# Mutating an antibody Fv against a YdhG-like protein

The target was a YdhG-like domain-containing protein from Sphingomonas.

Target sequence: MCGGTLSGDIAARLADARRLVRAAWPGAVERSLKRSEGQTFLYAASATGAAVLRLVVDPPNLILHFAEGVRLSDPLCLLQGEGRRGRYICLGSPRIRDDGDVSALIHAAVAGMEPGG

Starting Fv, numbered sequentially along each chain: VH: QVQLVQSGAEVKKPGSSVKVSCKASGGIAFSLAISWVRQAPGQGLEWMGWIFRMFDKSNYAQKFQGRVIITADESSNTAYMELNSLKSEDTAVYYCAKLNYAFYEDGSGVQFGGMYIWGQGTMVTVSS VL: DIVLTQTPLSLPVSLGDQASISCRSSQSLVDSDGDTYLHWYLQKPGQSPKLLIYKASNRASGVPDRFSGSGSGTDFTLKISRVEAEDLGVYFCSQTLNTSSITFGAGTKLELK

Predicted starting complex, target first:
């Protein structure tokens, strides 16, 4: 369980998260991958473009992963991870105050798409 | 349920390389921690390394550092283990396995549980 | 590296016997979260290993309750309350406390007398 007690049904939280990403990035192309034991939604500028961010469904966890997270402005220090490029946050973590915190990271990721972002 | 299906047996000469594939089904390789373990004939289990693409991380056992390359390809949902400069001592069955993980509650990283799902194994024979 | 020492290396039994297998670690396997990162596997002849017990005492899904794990710190025990034919094979302990250097014990072969 990521960073504390998660509330609500994972499917409902996923639906909310997908709406949040679409609101923060209206031009995103969403591609979904679903298996019997996992689901990921990839978000890119085009149908063939590299994923800028992903929603990863790995119950009980719902993770928002930023492919170039190391480059993102993160004044609240919400991003986690030690990878060379990627960073993530656990949706539902008590470190996240509200949806605005998540939207701000998404906006930063979109603004940082260079080149081809 | 996640299943891991490995490539077939290989016979190799000393000094060559082998690349074993491990195709995941029922899961998404990007979000799986995939570990590689080998077993020489009549011997025990020896951990080689793991990859976890979601966190951009991999680790190799010191014994194999510099000789092993573990990768995962998202589009094919397949992990690979490549072992270079083969010696007769590398003759073994090579397994991939799903390594269970959980986050630390303070957000400092991930912890690993057991290797929950195993591939069927790939026999690699190195002989001159 | 964390060294795991299993005893005995061979354990002859009759069906119906209780069996007990020991694993001793060169250092404590208790992490900062209070959990113990010692796991047990069974490998039947010609098969891949199968997880039996994770984090010292938790049975993996589908593992019969005749298997139990105990111990904390450095000394661990796997017990089988009544050995069945399907339990024969080699038992390995393993630690994941050090995620950069996962290790296994040498194995204990459970075999018929």
């Amino acid at each position: 369980m990521c960073g504390g007690t998660l509330s609500g049904d994972i499917a409902a939280r996923l639906a909310d998260a997908r709406r949040l990403v679409r609101a923060a990035w209206p031009g995103a192309v969403e591609r979904s991958l679903k298996r019997s034991e996992g689901q990921t939604f990839l978000y890119a500028a085009s149908a063939t473009g590299a994923a800028v961010l992903r929603l990863v469904v790995d119950p009980p966890n719902l993770i928002l992963h930023f492919a170039e997270g190391v480059r993102l402005s993160d004044p609240l220090c919400l991003l986690q991870g030690e990878g060379r490029r990627g960073r993530y946050i656990c949706l539902g973590s008590p470190r996240i105050r509200d949806d605005g915190d998540v939207s701000a990271l998404i906006h930063a990721a979109v603004a940082g798409m260079e080149p081809g972002g | 349920q996640v299943q891991l299906v490995q490539s077939g047996a290989e016979v190799k000469k000393p000094g060559s390389s082998v690349k074993v594939s491990c195709k995941a089904s029922g899961g998404i390789a990007f979000s799986l921690a995939i570990s590689w373990v080998r077993q020489a004939p009549g011997q025990g289990l020896e951990w080689m390394g793991w990859i976890f693409r979601m966190f951009d991380k991999s680790n190799y056992a010191q014994k194999f550092q510099g000789r092993v390359i573990i990768t995962a390809d998202e589009s094919s949902n397949t992990a690979y283990m490549e072992l270079n400069s083969l010696k007769s001592e590398d003759t073994a069955v090579y397994y991939c396995a799903k390594l269970n993980y959980a986050f630390y509650e303070d957000g400092s990283g991930v912890q690993f549980g057991g290797m929950y799902i195993w591939g069927q194994g790939t026999m690699v024979t190195v002989s001159s | 590296d964390i060294v795991l020492t299993q005893t005995p290396l061979s354990l002859p039994v009759s069906l119906g016997d209780q069996a007990s297998i020991s694993c001793r670690s060169s250092q404590s396997l208790v992490d900062s979260d209070g959990d113990t990162y010692l796991h047990w596997y069974l490998q039947k002849p010609g098969q891949s290993p199968k997880l039996l017990i994770y984090k010292a005492s938790n049975r993996a899904s589908g593992v019969p309750d005749r298997f139990s794990g105990s111990g904390s710190g450095t000394d661990f025990t796997l017990k089988i309350s009544r050995v069945e034919a399907e339990d024969l094979g080699v038992y390995f302990c393993s630690q994941t406390l050090n995620t950069s250097s996962i290790t296994f014990g040498a194995g204990t072969k459970l075999e018929l007398k």

Every structure and effect on binding here was a computational judgment of the interface, not a measurement.

## Mutant 1

With VH F30S + Y101T + Y104R, the binder was predicted to grip the target less well. VH Phe30 had packed against target Arg54, Val56 and His65, and VH Tyr101 had hydrogen-bonded to target Asp58; VH Tyr104 had no stable contact. The mutant could not be placed reliably, perhaps because small polar side chains could not replace two contacting rings.

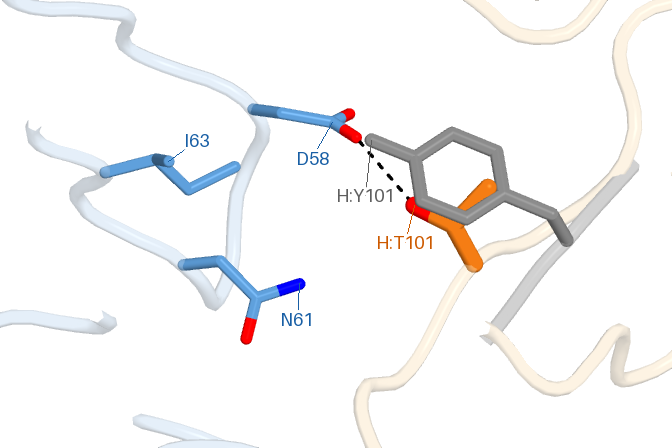
VH Y101T near target Asp58, Asn61 and Ile63, with the old side chain gray, the new one orange and target residues blue. Each close-up shows one of several predicted models, with close polar atoms joined by dashes; some don't hold up in repeat predictions, and the text doesn't count them.

## Mutant 2

The predicted effect of VH F55L + D56E + S108N was to strengthen binding. In CDR-H2, VH Leu55 kept the packing on target Tyr88, while VH Glu56 added hydrogen bonds to the backbone of target Arg84, Arg85 and Gly86. Its extra methylene probably brought the carboxylate within reach. VH Asn108 also hydrogen-bonded to target Gln80. This mutant became the baseline.

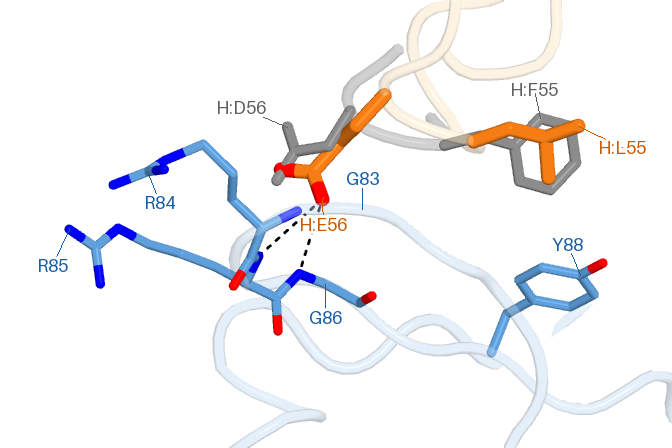
VH D56E + F55L with target Gly83 through Gly86 and Tyr88.

## Mutant 3

Once VH I28W + E56H + Y104F was made, the binder was expected to hold far more loosely than the baseline. No dependable pose emerged. VH Ile28 and Tyr104 had only grazed the target, so one plausible cause was losing the VH Glu56 carboxylate, a good acceptor for backbone NH groups.

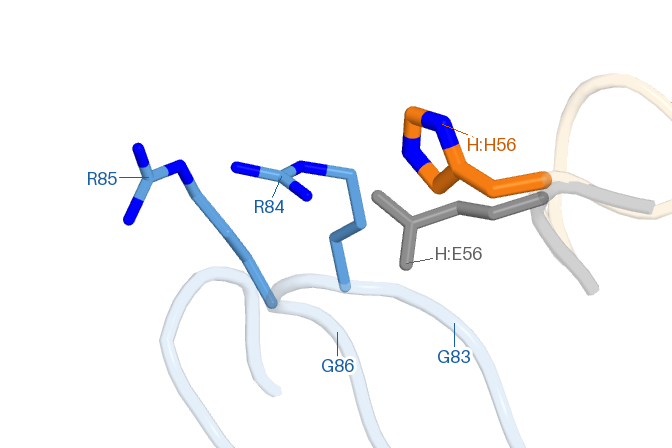
VH E56H, laid onto the baseline pose, beside target Gly83 through Gly86.

## Mutant 4

With VH G26S + Y101I, the predicted grip was far worse, and the pose was uncertain. VH Gly26 had merely brushed target Arg35 and Ser36. Isoleucine could not reproduce the hydrogen bond from VH Tyr101 to target Asp58, making that mutation the likelier cause.

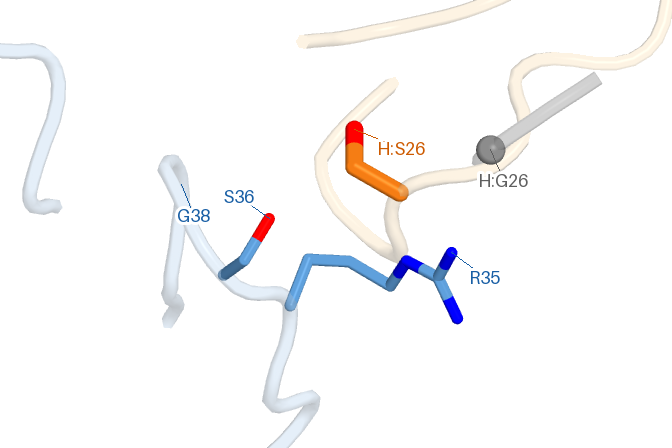
VH G26S near target Arg35, Ser36 and Gly38.

## Mutant 5

VH F103Y + G107A was computed to weaken binding greatly, leaving no reliable pose. In CDR-H3, VH Phe103 had nestled among target Cys2, Asn61, Ile63, Tyr88 and Cys90. An added hydroxyl may have fitted poorly in that largely nonpolar site, or alanine may have restricted the loop at VH Gly107, which had lightly touched target Gln80 and Ser93.

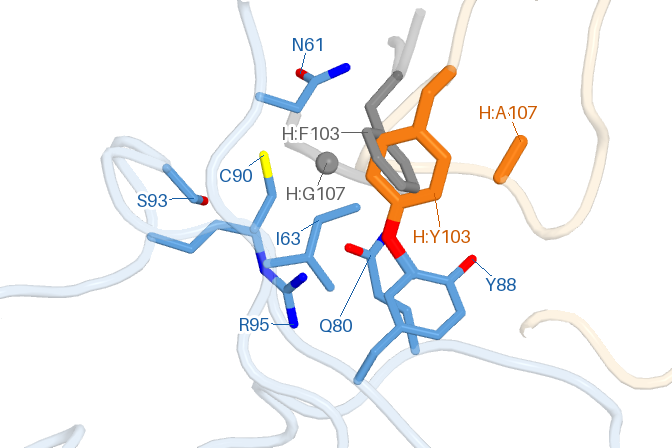
VH F103Y + G107A with target Asn61, Ile63, Gln80, Tyr88 and Cys90.

## Mutant 6

After VH F30Y + D106N + G107T, the modelled hold was far looser than the baseline's. The mutations added a hydroxyl to the packed VH Phe30 ring, removed a charge near target Arg95 and put a branched residue in place of a flexible glycine. Without a trustworthy pose, their effects could not be separated.

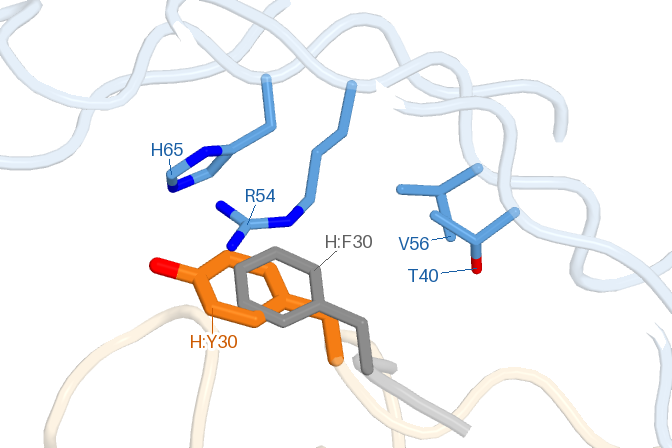
VH F30Y with target Thr40, Arg54, Val56 and His65.

## Mutant 7

With VH I28F + S31D + A102Y, the binder was predicted to grip better. In CDR-H1, VH Ile28 had only skimmed target Arg35, whereas VH Phe28 packed against the hydrophobic target Leu33 and Leu42. VH Tyr102 reached target Pro60, which alanine had not. VH residue 31 switched its hydrogen bond from target Asp58 to Thr40, and Asp58 gained a salt bridge with VH Lys98. All three mutations entered the baseline.

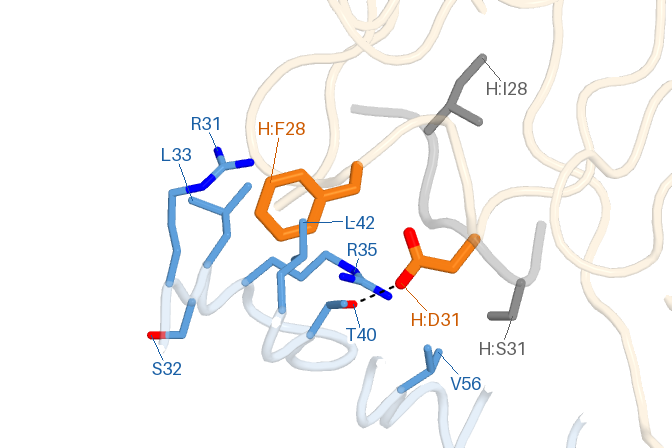
VH S31D + I28F with target Leu33, Arg35, Thr40, Leu42 and Val56.

## Mutant 8

The computed effect of VH G27A + F30L + F103Y was much weaker binding, with no convincing pose. VH Gly27 had scarcely touched target Leu33, but both phenylalanines had been packed against the target. Tyrosine at VH 103 again accompanied a large loss, although removing the VH Phe30 ring could also have explained it.

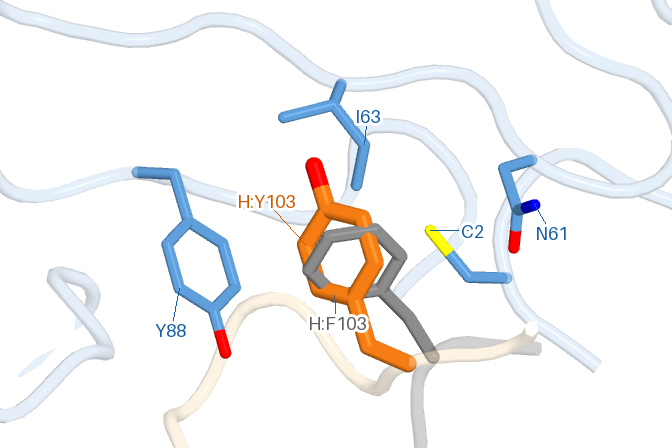
VH F103Y, laid onto the baseline pose, among target Cys2, Asn61, Ile63 and Tyr88.

## Mutant 9

Once VH E56N + Y101N + F103H was made, the expected grip was far looser than the baseline's. The pose was unresolved. The mutations probably disturbed several anchors together: the carboxylate at target Arg84 through Gly86, the tyrosine at target Asp58 and Asn61, and the nonpolar ring against target Ile63 and Tyr88.

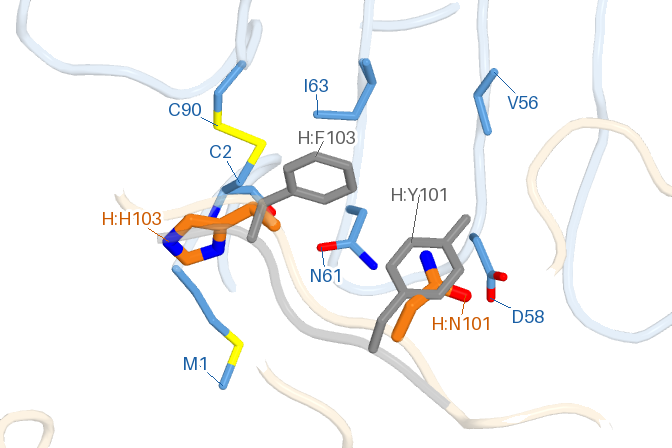
VH F103H + Y101N, laid onto the baseline pose, near target Cys2, Asp58, Asn61 and Ile63.

## Mutant 10

With VH D31S + Y102F + Y116G, the predicted grip worsened. VH Ser31 lost aspartate's hydrogen bond to target Thr40 and barely reached target Val56. VH Phe102 still packed on target Pro60, and VH residue 116 had no stable contact before or after. The contacts therefore pointed toward D31S, though it was not tested alone.

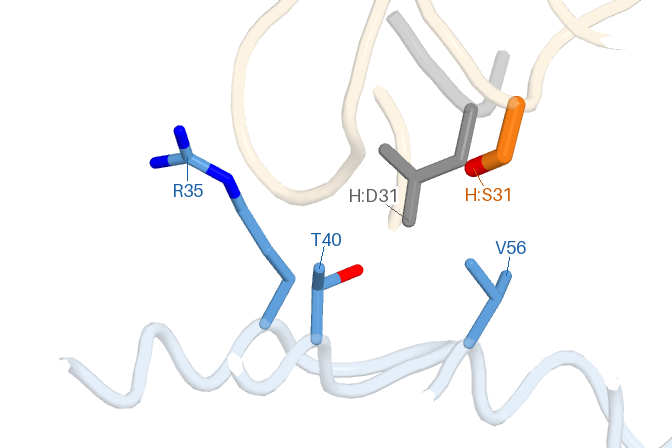
VH D31S with target Arg35, Thr40 and Val56.

## Mutant 11

VH A29I + N108S was predicted to strengthen binding greatly. Neither residue at VH 29 made a lasting contact. VH Asn108 had already lost its hydrogen bond, and the restored serine only grazed target Gln80 and Tyr88. VH Glu105 gained packing on target Pro94, but the contacts did not explain so large a gain; changed loop shape was one possibility. This mutant became the baseline.

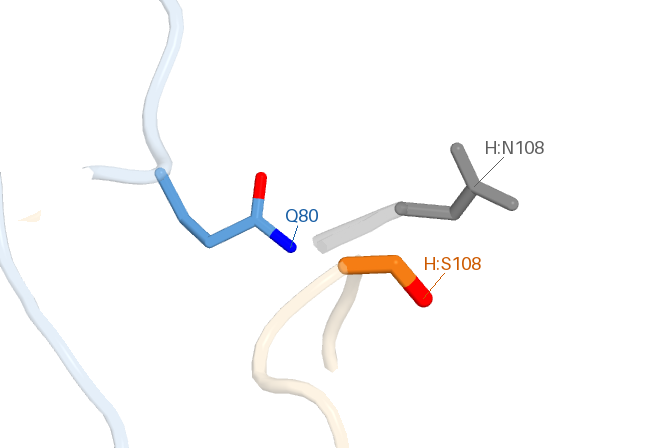
VH N108S beside target Gln80.

## Mutant 12

After VH G27A + F28I + F30D, the binder was expected to hold far more loosely than the baseline. VH Ala27 remained peripheral. VH Ile28 kept target Leu33 and reached Arg54 but lost Thr40 and Leu42, while VH Asp30 gave up the packing on target Arg54 and His65. The pose shifted, and VH Asp31 traded its links to target Arg35 and Thr40 for a salt bridge with Arg54. The two rings had apparently helped seat CDR-H1.

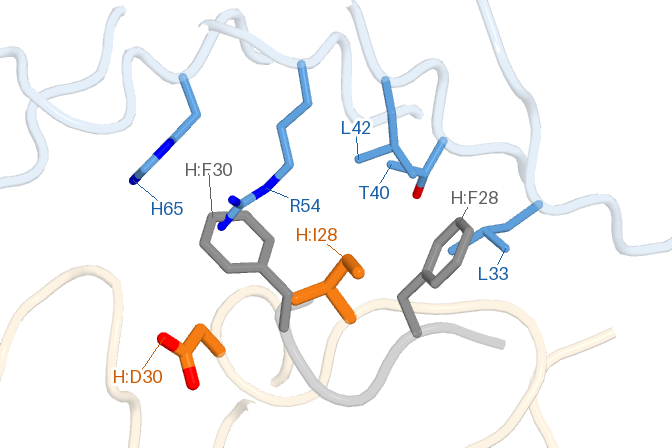
VH F28I + F30D with target Leu33, Thr40, Leu42, Arg54 and His65.

## Mutant 13

With VH G26S + Y104F, the predicted grip was about the same, and the baseline was kept. VH Ser26 brushed target Lys34 and Arg35 as glycine had, and VH Phe104 lost only faint contacts with target Cys2 and Cys90. This tolerance suggested that the other mutations had driven the losses in mutants 3 and 4, although their baseline differed.

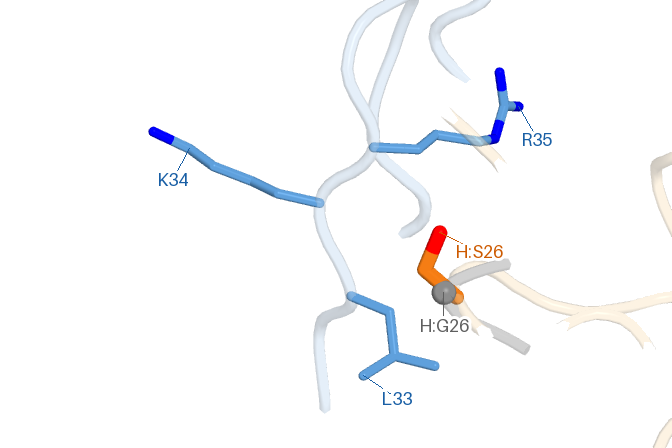
VH G26S near target Leu33, Lys34 and Arg35.

## Mutant 14

The modelled effect of VH D31K + G107F was much weaker binding. VH Lys31 paired with target Asp58, losing aspartate's salt bridge to target Arg35 and hydrogen bond to Thr40. VH Phe107 added packing on target Met1, Cys2 and Cys90, but the pose shifted and VH Phe28 left target Thr40 and Leu42. The new contacts apparently did not repay those lost.

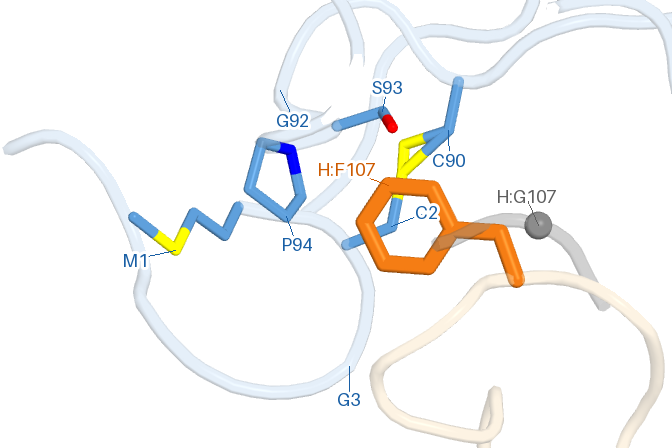
VH G107F with target Met1, Cys2, Cys90 and Pro94.

## What the predictions favored

Mutant 11 was the best design, with a confidently modelled interface and far better predicted binding than the start. It carried VH I28F + A29I + S31D + F55L + D56E + A102Y, with VL unchanged.

Final sequence: VH: QVQLVQSGAEVKKPGSSVKVSCKASGGFIFDLAISWVRQAPGQGLEWMGWIFRMLEKSNYAQKFQGRVIITADESSNTAYMELNSLKSEDTAVYYCAKLNYYFYEDGSGVQFGGMYIWGQGTMVTVSS VL: DIVLTQTPLSLPVSLGDQASISCRSSQSLVDSDGDTYLHWYLQKPGQSPKLLIYKASNRASGVPDRFSGSGSGTDFTLKISRVEAEDLGVYFCSQTLNTSSITFGAGTKLELK

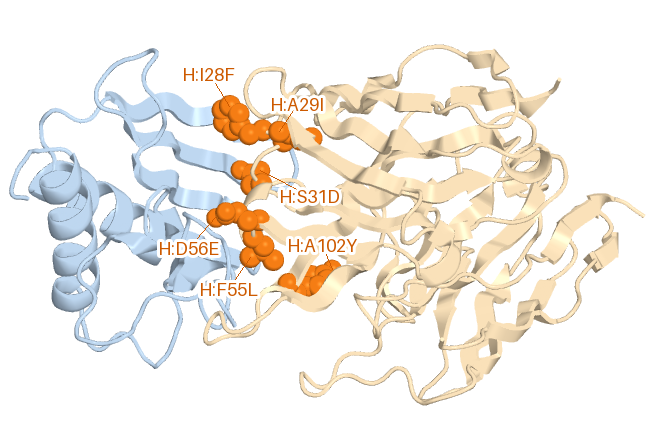
The final complex, with the target pale blue, the binder pale orange and side chains that differ from the start as orange spheres.

VH carried the interface, and the predictions favored aromatic rings on the target's strands: VH Phe28 on target Leu33 and Leu42, VH Phe30 on target Arg54 and His65, and VH Phe103 on target Ile63 and Tyr88. VH Tyr101 added a hydrogen bond to target Asp58, while VH Tyr102 covered target Pro60 and VH Leu55 sufficed against target Tyr88.

They also favored well-placed charges: VH Asp31 at target Arg35 and Thr40, VH Glu56 at the backbone of target Arg84 through Gly86, VH Glu74 at target Arg54, and VH Lys98 at target Asp58. VH Ile29 with Ser108 was favored for unclear reasons.

Mutants that replaced VH Phe30, Asp31, Glu56, Tyr101 or Phe103, or enlarged VH Gly107, all had weaker predicted binding. Because mutations always came in groups, these were changes to avoid provisionally, with even a single hydroxyl on either phenylalanine suspect.